# Side-chain swaps in a minibinder against nucleoside-triphosphatase FE048_05535

The starting design was a 72-residue minibinder aimed at the nucleoside-triphosphatase FE048_05535. All structures and effects described here came from computation, and none from experiment.

Target sequence: MNIFITGSPGCGKSTLIKKLMERAEGRKIAGIITPEIRKTGKRWGFKIIDIVTGSEEILSSVEIKPPVVGRYGVNINGMERIIDLFLESAEDAEYIFIDEIGPMELHSSKFREVIARMLNSDKSVIATLHRSLVGRYESRGKIVYLTKENFDHVLEEVVESLKLG

Starting design: DEEEREENRREFIRIAERLIEYIIRLIRLMRRLRRNPGDEEIRRQIRSAPYRIRILARILIRMIREERERNQ

Structure prediction before any mutation:
């Protein structure tokens, strides 16, 4: 089962993924998260982290040249190193968590191939999805629109759909 | 090359520390199960704990093999 969580910026997509991973404690999970990096109160870039190993790289920053997504350059080599670590655990995982499928991540052909492979597998994939990509992925799974108002309802609905507990 | 070896060493240690964390979690779960033997959530967590331990150990072993190959 593939579930894509989308919504406006700041609606709590990353928080929802974090809570879902907490509810999956005790299951075989693999995943990638991409938290922002802030400097002097402003967004400077993003990290990419494999959740099983905890290994991380800079995914993107304003200091990486040339900019390819907005004002950010993307660290393709670092991203693909983290994807390789993710693949070590993903083969045996029951649940795959991805935060986020977005323009930066899709700049890597390896990321595109790996996501397609996970979505075509028998695993349950739970991913946050940049709003611009809904049309690309809506045939591949269930689209869930997250708001601050429906957050708790969505959390429990997804927990029930995935049989987490 | 020296910077690469140092980064590889730091990554190895980080993954090893995470492996130790999961082993300690497993030990604590086994103690909790002894106190609550019918708790299915604890049983589920114990059954899945070898999964994370196995993956981290496999990665560490691979890193050791790769380092030996570089030194040949």

The binder laid two helices against the target. On helix 1, Glu11 reached target Ser55 and Arg81, Arg18 met the target loop from Ile51 to Thr53, and Arg25 paired with target Glu25. Helix 2 ran from the target loop around Gly26 to the target helix bearing Leu85, Glu88 and Ser89. Each design was made from the best one so far, called the parent sequence, and compared with it.

## 1. Tyr51Asn + Ile55His + Arg58Tyr

With Tyr51Asn + Ile55His + Arg58Tyr, the predicted affinity for the target fell sharply. Binder Tyr51 had rested against target Lys28, Asp92 and Ala93 and hydrogen-bonded to the backbone of target Ile29 and Ser89. Further along helix 2, Ile55 had covered target Glu88 and Ser89, and Arg58 had formed a salt bridge with that glutamate. The variant could not be placed reliably, perhaps because a ring, a nonpolar contact and a charge pair were lost together.

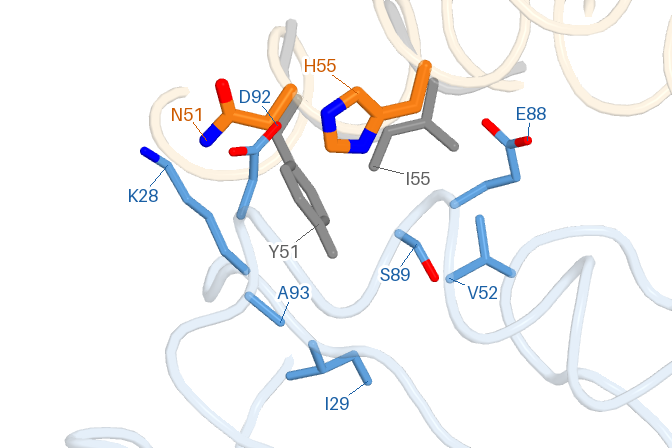
Tyr51Asn and Ile55His laid onto the parent's pose near target Lys28, Ile29, Glu88 and Ser89, with old side chains gray, new ones orange and target residues blue. Dashes in these pictures mark polar contacts in a single prediction; a bond that most other predictions lack is treated as absent in the text.

## 2. Arg18Leu + Ile59Val + Arg62Asn

Following Arg18Leu + Ile59Val + Arg62Asn, the target was predicted to be bound less well than by the parent sequence. Binder Arg18 had hydrogen-bonded to the backbone of target Ile51 and Val52. On helix 2, Ile59 had touched target Leu85 and Glu88, and Arg62 had paired with that glutamate. The replacements were all shorter and uncharged, but with no dependable pose their separate effects remained unclear.

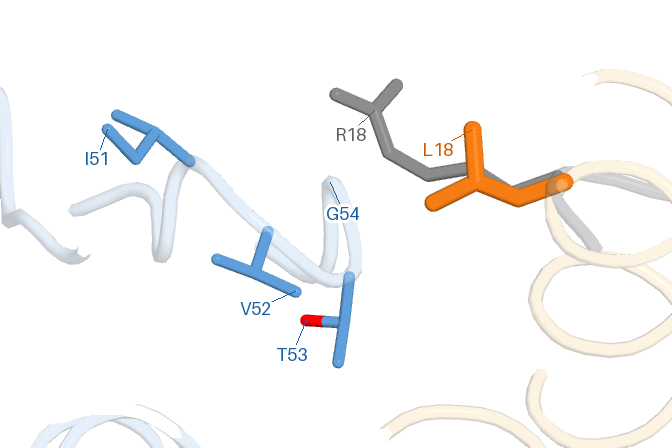
Arg18Leu laid onto the parent's pose beside target Ile51, Val52 and Thr53.

## 3. Arg25Asn + Tyr51Asp

The Arg25Asn + Tyr51Asp design was predicted to associate far less readily than the parent sequence. Its placement was uncertain. The swaps removed the arginine that paired with target Glu25 and replaced the tyrosine ring with a small acid, which target Asp92 might repel.

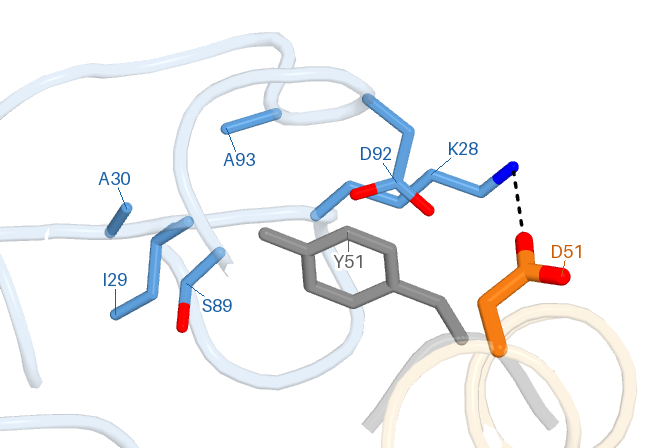
Tyr51Asp with target Lys28, Ile29, Ser89 and Asp92.

## 4. Arg18His + Arg25Gln + Tyr51Glu

With Arg18His + Arg25Gln + Tyr51Glu, the computed affinity fell. Again no trustworthy pose emerged. Glutamate is longer than aspartate, but likewise offers no flat surface for target Lys28 and Ala93. The simultaneous loss of two helix 1 arginines prevented assigning a cause.

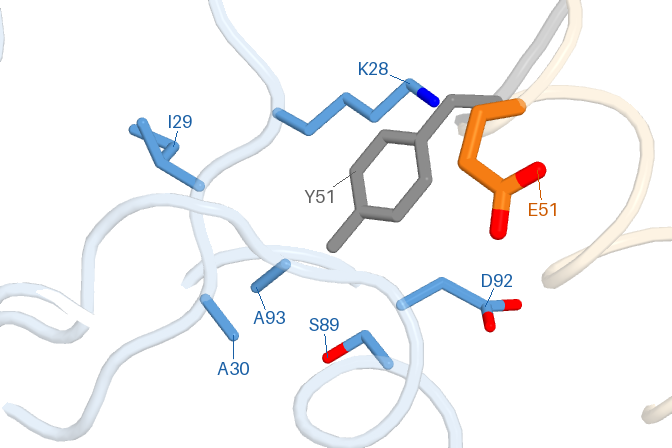
Tyr51Glu laid onto the parent's pose near target Lys28, Asp92 and Ala93.

## 5. Glu7Ala + Gln45Glu + Arg52Tyr

Following Glu7Ala + Gln45Glu + Arg52Tyr, the target was predicted to be bound far better. On helix 2, Arg52 had only grazed target Ile29 and Val52. The new tyrosine lay against target Lys28 and Val52 and hydrogen-bonded to the backbone of target Arg27 and Ile29.

Binder position 7 made no lasting contact before or after, while Glu45 kept the contact with target Gly26 but brought a like charge near target Glu25. The tyrosine therefore seemed the likeliest contributor, although it was not tested alone. All three swaps were carried forward.

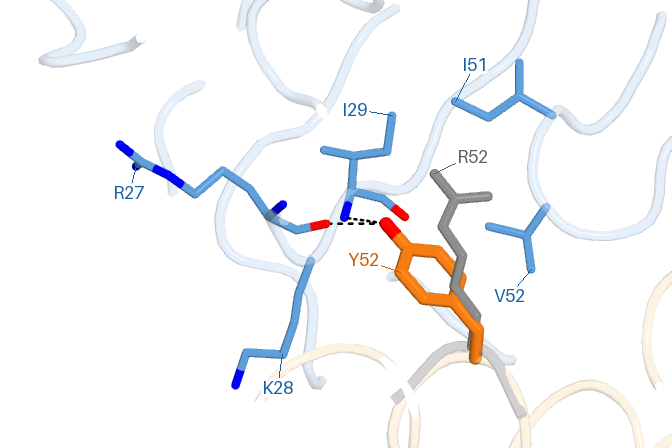
Arg52Tyr with target Arg27, Lys28, Ile29 and Val52.

## 6. Glu11Ile

The Glu11Ile design was predicted to associate more readily than the parent sequence. The glutamate had hydrogen-bonded to target Ser55 and paired with target Arg81, whereas isoleucine settled against target Leu85. Elsewhere on helix 1, Glu4 took over the salt bridge to target Arg81, Ala7 touched that arginine, and Arg10 paired with target Glu57. The binder apparently gained a hydrophobic contact without sacrificing charge pairing. This design became the parent sequence.

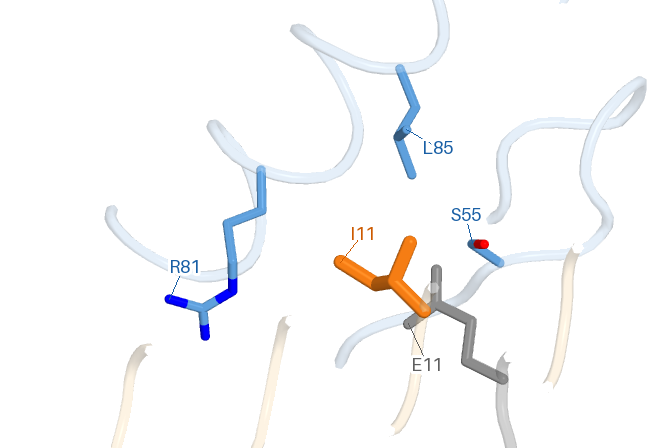
Glu11Ile with target Ser55, Arg81 and Leu85.

## 7. Arg18Met + Tyr51Trp + Ile55Lys

With Arg18Met + Tyr51Trp + Ile55Lys, the predicted affinity dropped steeply. The variant had no reliable placement. Methionine could not reproduce the arginine's bonds to the target backbone, and tryptophan lacked the hydroxyl of the tyrosine, then bonded to target Ala93. Lysine put a charge where isoleucine had rested against target Ser89.

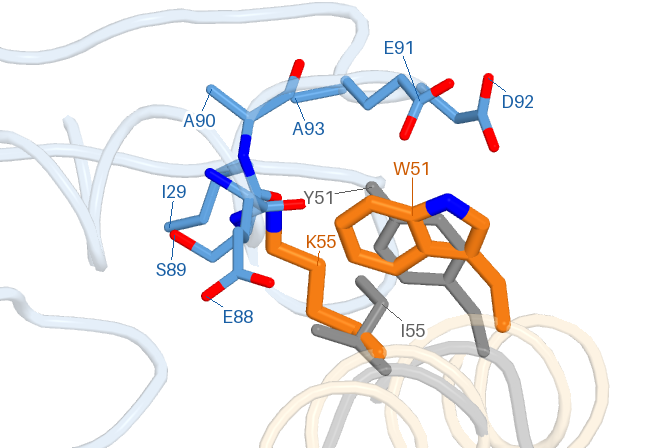
Tyr51Trp and Ile55Lys laid onto the parent's pose near target Glu88, Ser89, Asp92 and Ala93.

## 8. Arg14Gln + Ile59Asn

Following Arg14Gln + Ile59Asn, the target was predicted to be bound much worse. On helix 1, Arg14 had lain against target Gly54 and hydrogen-bonded to its backbone, while the shorter glutamine only skimmed nearby residues. Binder Asn59 still touched target Glu88, but the contact between binder Ile11 and target Leu85 disappeared. Either swap could have loosened this part of the interface.

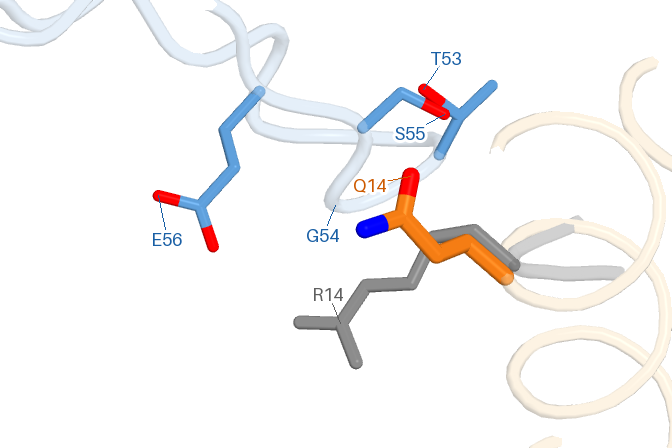
Arg14Gln with target Thr53, Gly54, Ser55 and Glu56.

## 9. Arg10Gln

The Arg10Gln design was predicted to associate less readily than the parent sequence. The helix 1 arginine had formed a salt bridge with target Glu57 despite lying near target Arg81. Glutamine made no persistent contact, suggesting that the bridge was worth more than relief from the neighboring positive charge.

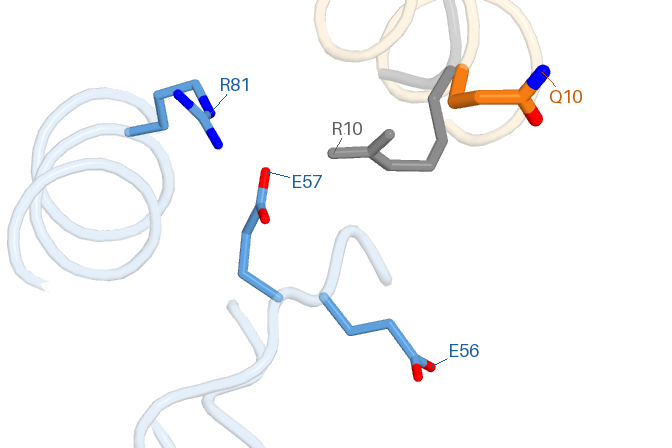
Arg10Gln with target Glu56, Glu57 and Arg81.

## 10. Arg14Lys + Tyr51Trp

With Arg14Lys + Tyr51Trp, the computed affinity fell a long way. The swaps preserved charge and aromatic character, respectively, yet no pose could be trusted. Both replaced side chains had hydrogen-bonded to the target backbone, at Gly54 and Ala93, so exact shape may have mattered more than chemical class.

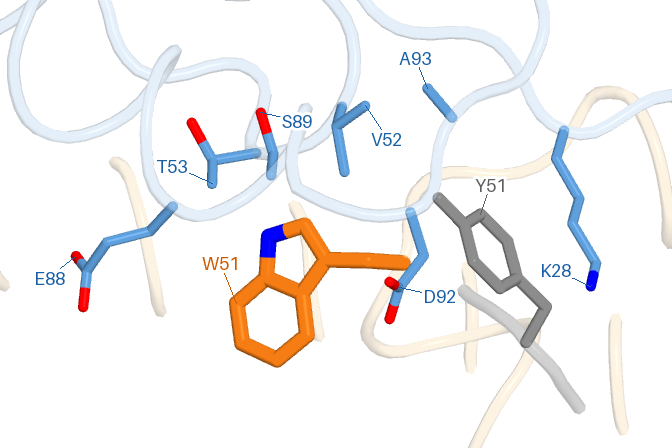
Tyr51Trp laid onto the parent's pose near target Lys28, Ser89, Asp92 and Ala93.

## 11. Glu3Phe + Arg18Leu + Glu45Asp

Following Glu3Phe + Arg18Leu + Glu45Asp, the target was predicted to be bound far less well. Binder position 3 stayed out of contact. Leu18 still touched target Thr53 but lost the backbone hydrogen bonds, and Asp45 only brushed target Gly26 where the glutamate had touched target Glu25. The salt bridges from binder Glu4 and Arg10 also vanished, hinting that helix 1 had shifted, though the responsible swap was unclear.

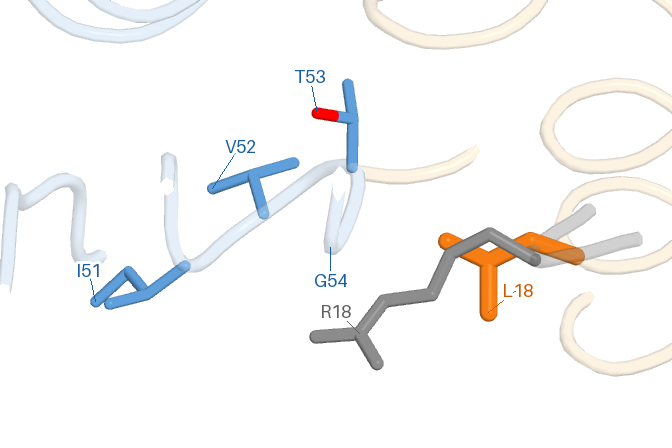
Arg18Leu with target Ile51, Val52, Thr53 and Gly54.

## 12. Ile11Gln + Arg62Ile

The Ile11Gln + Arg62Ile design was predicted to associate much less readily. Its position on the target was unresolved. A polar side chain replaced the partner of target Leu85, and a nonpolar one replaced a salt bridge to target Glu88, so both swaps plausibly mismatched their surroundings.

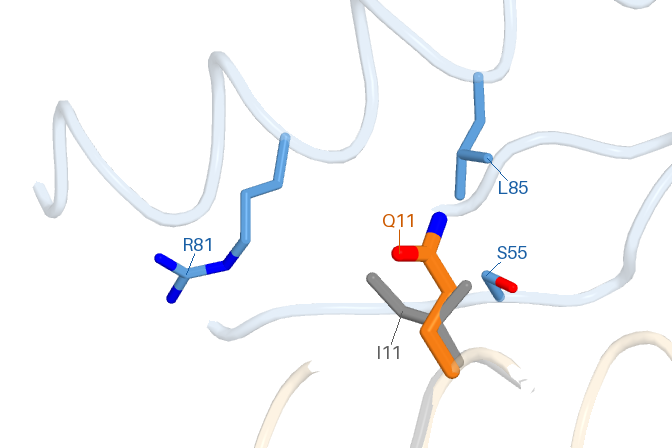
Ile11Gln laid onto the parent's pose near target Ser55, Arg81 and Leu85.

## 13. Glu41Lys + Leu56Asn

With Glu41Lys + Leu56Asn, the predicted affinity rose. On helix 2, Leu56 had leaned against target Val52 and Thr53. Asparagine kept the threonine contact and hydrogen-bonded to the valine's backbone, as binder Tyr22 now did too. Binder Tyr51 exchanged its bond to target Ala93 for one to target Ile29, and binder Arg25 lost its salt bridge.

Binder position 41 remained at the fringe, near target Glu25. The gain could have come from satisfying the target loop's backbone, from the charge reversal, or from both. The two swaps were carried forward.

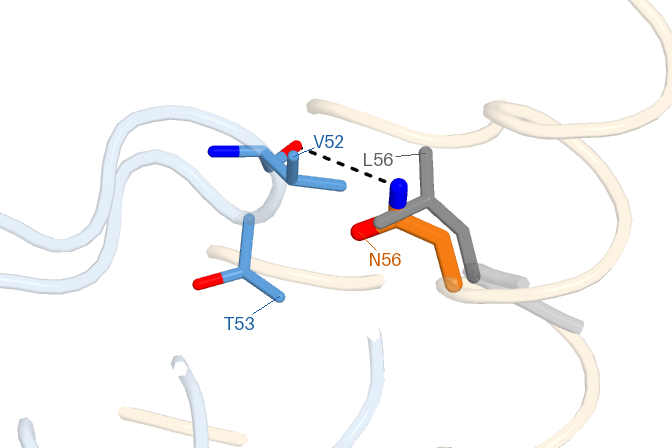
Leu56Asn with target Val52 and Thr53.

## 14. Tyr51Trp

Following Tyr51Trp alone, the target was predicted to be bound far worse than by the parent sequence. Tryptophan kept the tyrosine's packing partners and added target Val52, but lost the hydrogen bonds to the backbone of target Ile29 and Ser89. The neighboring binder Tyr52 also lost its bond to target Arg27. The site appeared to need both a ring of tyrosine's size and its hydroxyl, and this swap may explain much of the loss in designs 7 and 10.

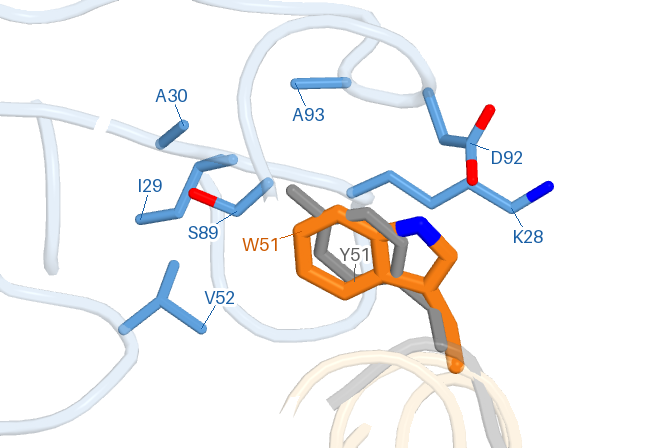
Tyr51Trp with target Lys28, Ile29, Val52, Ser89, Asp92 and Ala93.

## 15. Arg25Lys

The Arg25Lys design was predicted to associate about as readily as the parent sequence. This helix 1 arginine no longer held a stable contact, and lysine only grazed target Glu25, so little seemed to be at stake. The swap was not kept.

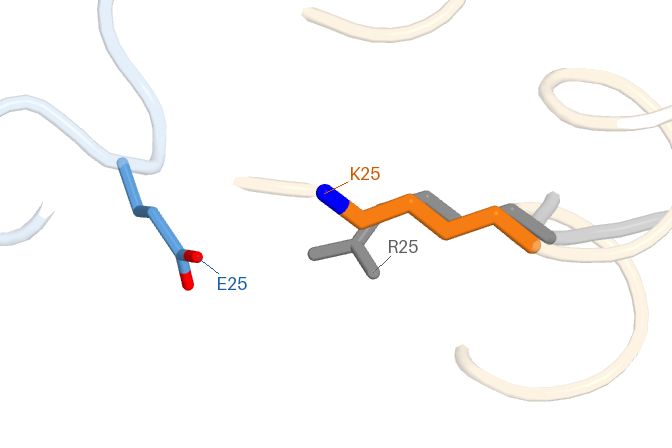
Arg25Lys with target Glu25.

## 16. Arg14Lys + Tyr51Trp + Ala57Ile

With Arg14Lys + Tyr51Trp + Ala57Ile, the modelled affinity fell sharply. Binder Lys14 exchanged the contacts with target Gly54 for a salt bridge to target Glu56, and binder position 57 stayed clear of the interface. Trp51 again lacked both backbone hydrogen bonds. Since that swap had been costly alone, the result said little about the other two.

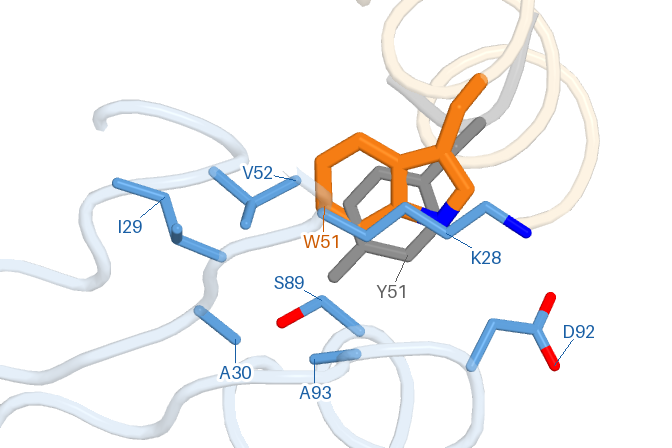
Tyr51Trp with target Lys28, Ile29, Ser89, Asp92 and Ala93.

## 17. Arg18Met + Arg44Lys + Arg58Lys

Following Arg18Met + Arg44Lys + Arg58Lys, the target was predicted to be bound less well. Binder Met18 touched target Thr53 without bonding to the loop's backbone. Lys44 lost the contact with target Gly26 while staying near the like-charged target Arg27. Lys58 gave up both the salt bridge and the backbone hydrogen bond to target Glu88, a double grip that arginine's branched tip is better suited to make.

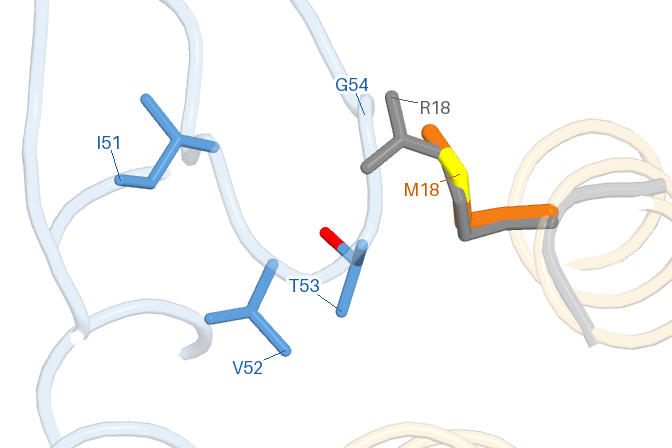
Arg18Met with target Ile51, Val52, Thr53 and Gly54.

## 18. Arg18Met

The Arg18Met design was predicted to associate about as readily as the parent sequence, and was not kept. Methionine retained the contact with target Thr53 and lost the hydrogen bonds to target Ile51 and Val52, which therefore seemed dispensable here. This pointed to the lysine swaps as the likelier cause of the loss in design 17.

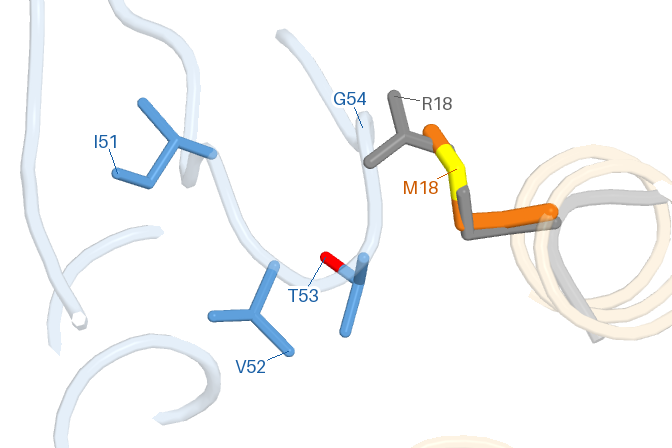
Arg18Met beside the target segment from Ile51 to Gly54.

## 19. Glu4Asp + Arg44Ala + Tyr52Phe

With Glu4Asp + Arg44Ala + Tyr52Phe, the predicted affinity fell. Binder Asp4 kept the salt bridge to target Arg81, while Ala44 scarcely reached target Gly26. Phe52 still lay against target Ile29 and Val52 but, without a hydroxyl, made no bonds to the backbone of target Arg27 and Ile29. Binder Tyr22 and Tyr51 also lost bonds, to target Val52 and Ile29 respectively. The missing hydroxyl was a plausible cause, though it was not isolated.

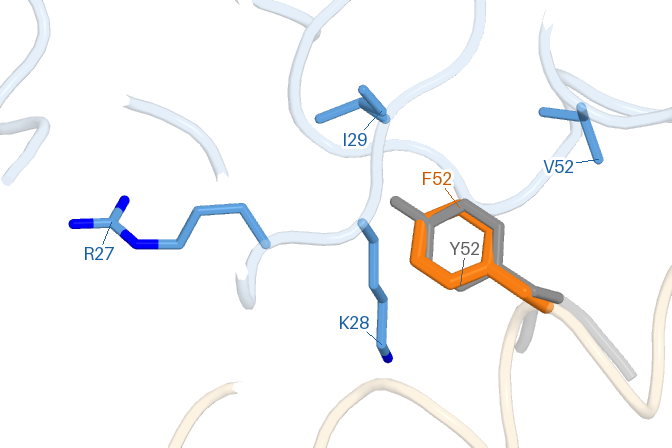
Tyr52Phe with target Arg27, Lys28, Ile29 and Val52.

## The final design and what the target wants

Design 13 was the best overall, with a confidently modelled interface and far better predicted binding than the start. It carried Glu7Ala + Glu11Ile + Glu41Lys + Gln45Glu + Arg52Tyr + Leu56Asn.

Final design: DEEEREANRRIFIRIAERLIEYIIRLIRLMRRLRRNPGDEKIRREIRSAPYYIRINARILIRMIREERERNQ

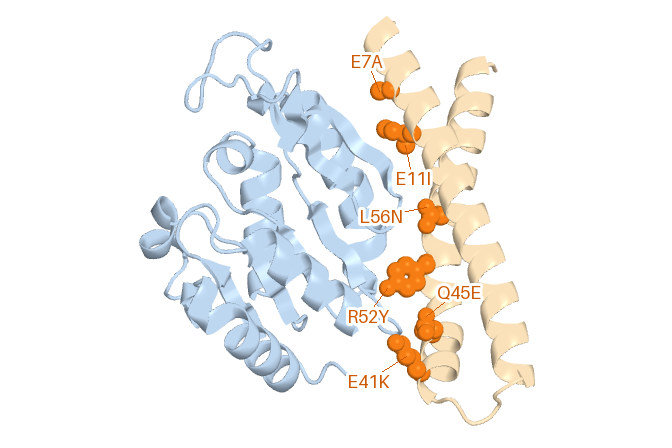
The final complex, with the target pale blue, the binder pale orange and the side chains that differ from the start as orange spheres.

The predictions favored a binder that hydrogen-bonded to the target's exposed backbone. The clearest preference was for tyrosine at binder position 51, bonded to target Ile29 and Ser89. A second tyrosine at 52, reaching target Arg27 and Ile29, and asparagine at 56, reaching target Val52, belonged to improved designs, although neither was tested alone. Binder Arg14 made a similar bond to target Gly54.

The models also favored nonpolar side chains toward the target helix, with binder Ile11 on target Leu85 and binder Ile55 and Ile59 alongside. Charge pairs surrounded them: binder Arg10 with target Glu57, an acid at binder position 4 with target Arg81, and binder Arg58 and Arg62 with target Glu88. Binder position 18 tolerated methionine, and position 25 tolerated lysine.

The predictions argued most directly against tryptophan at binder position 51 and against losing the charge at 10. Combined swaps also cautioned against small or acidic residues at 51, polar residues at 11, 55 or 59, removal of the hydroxyl at 52, and replacement of the arginines at 14, 58 and 62.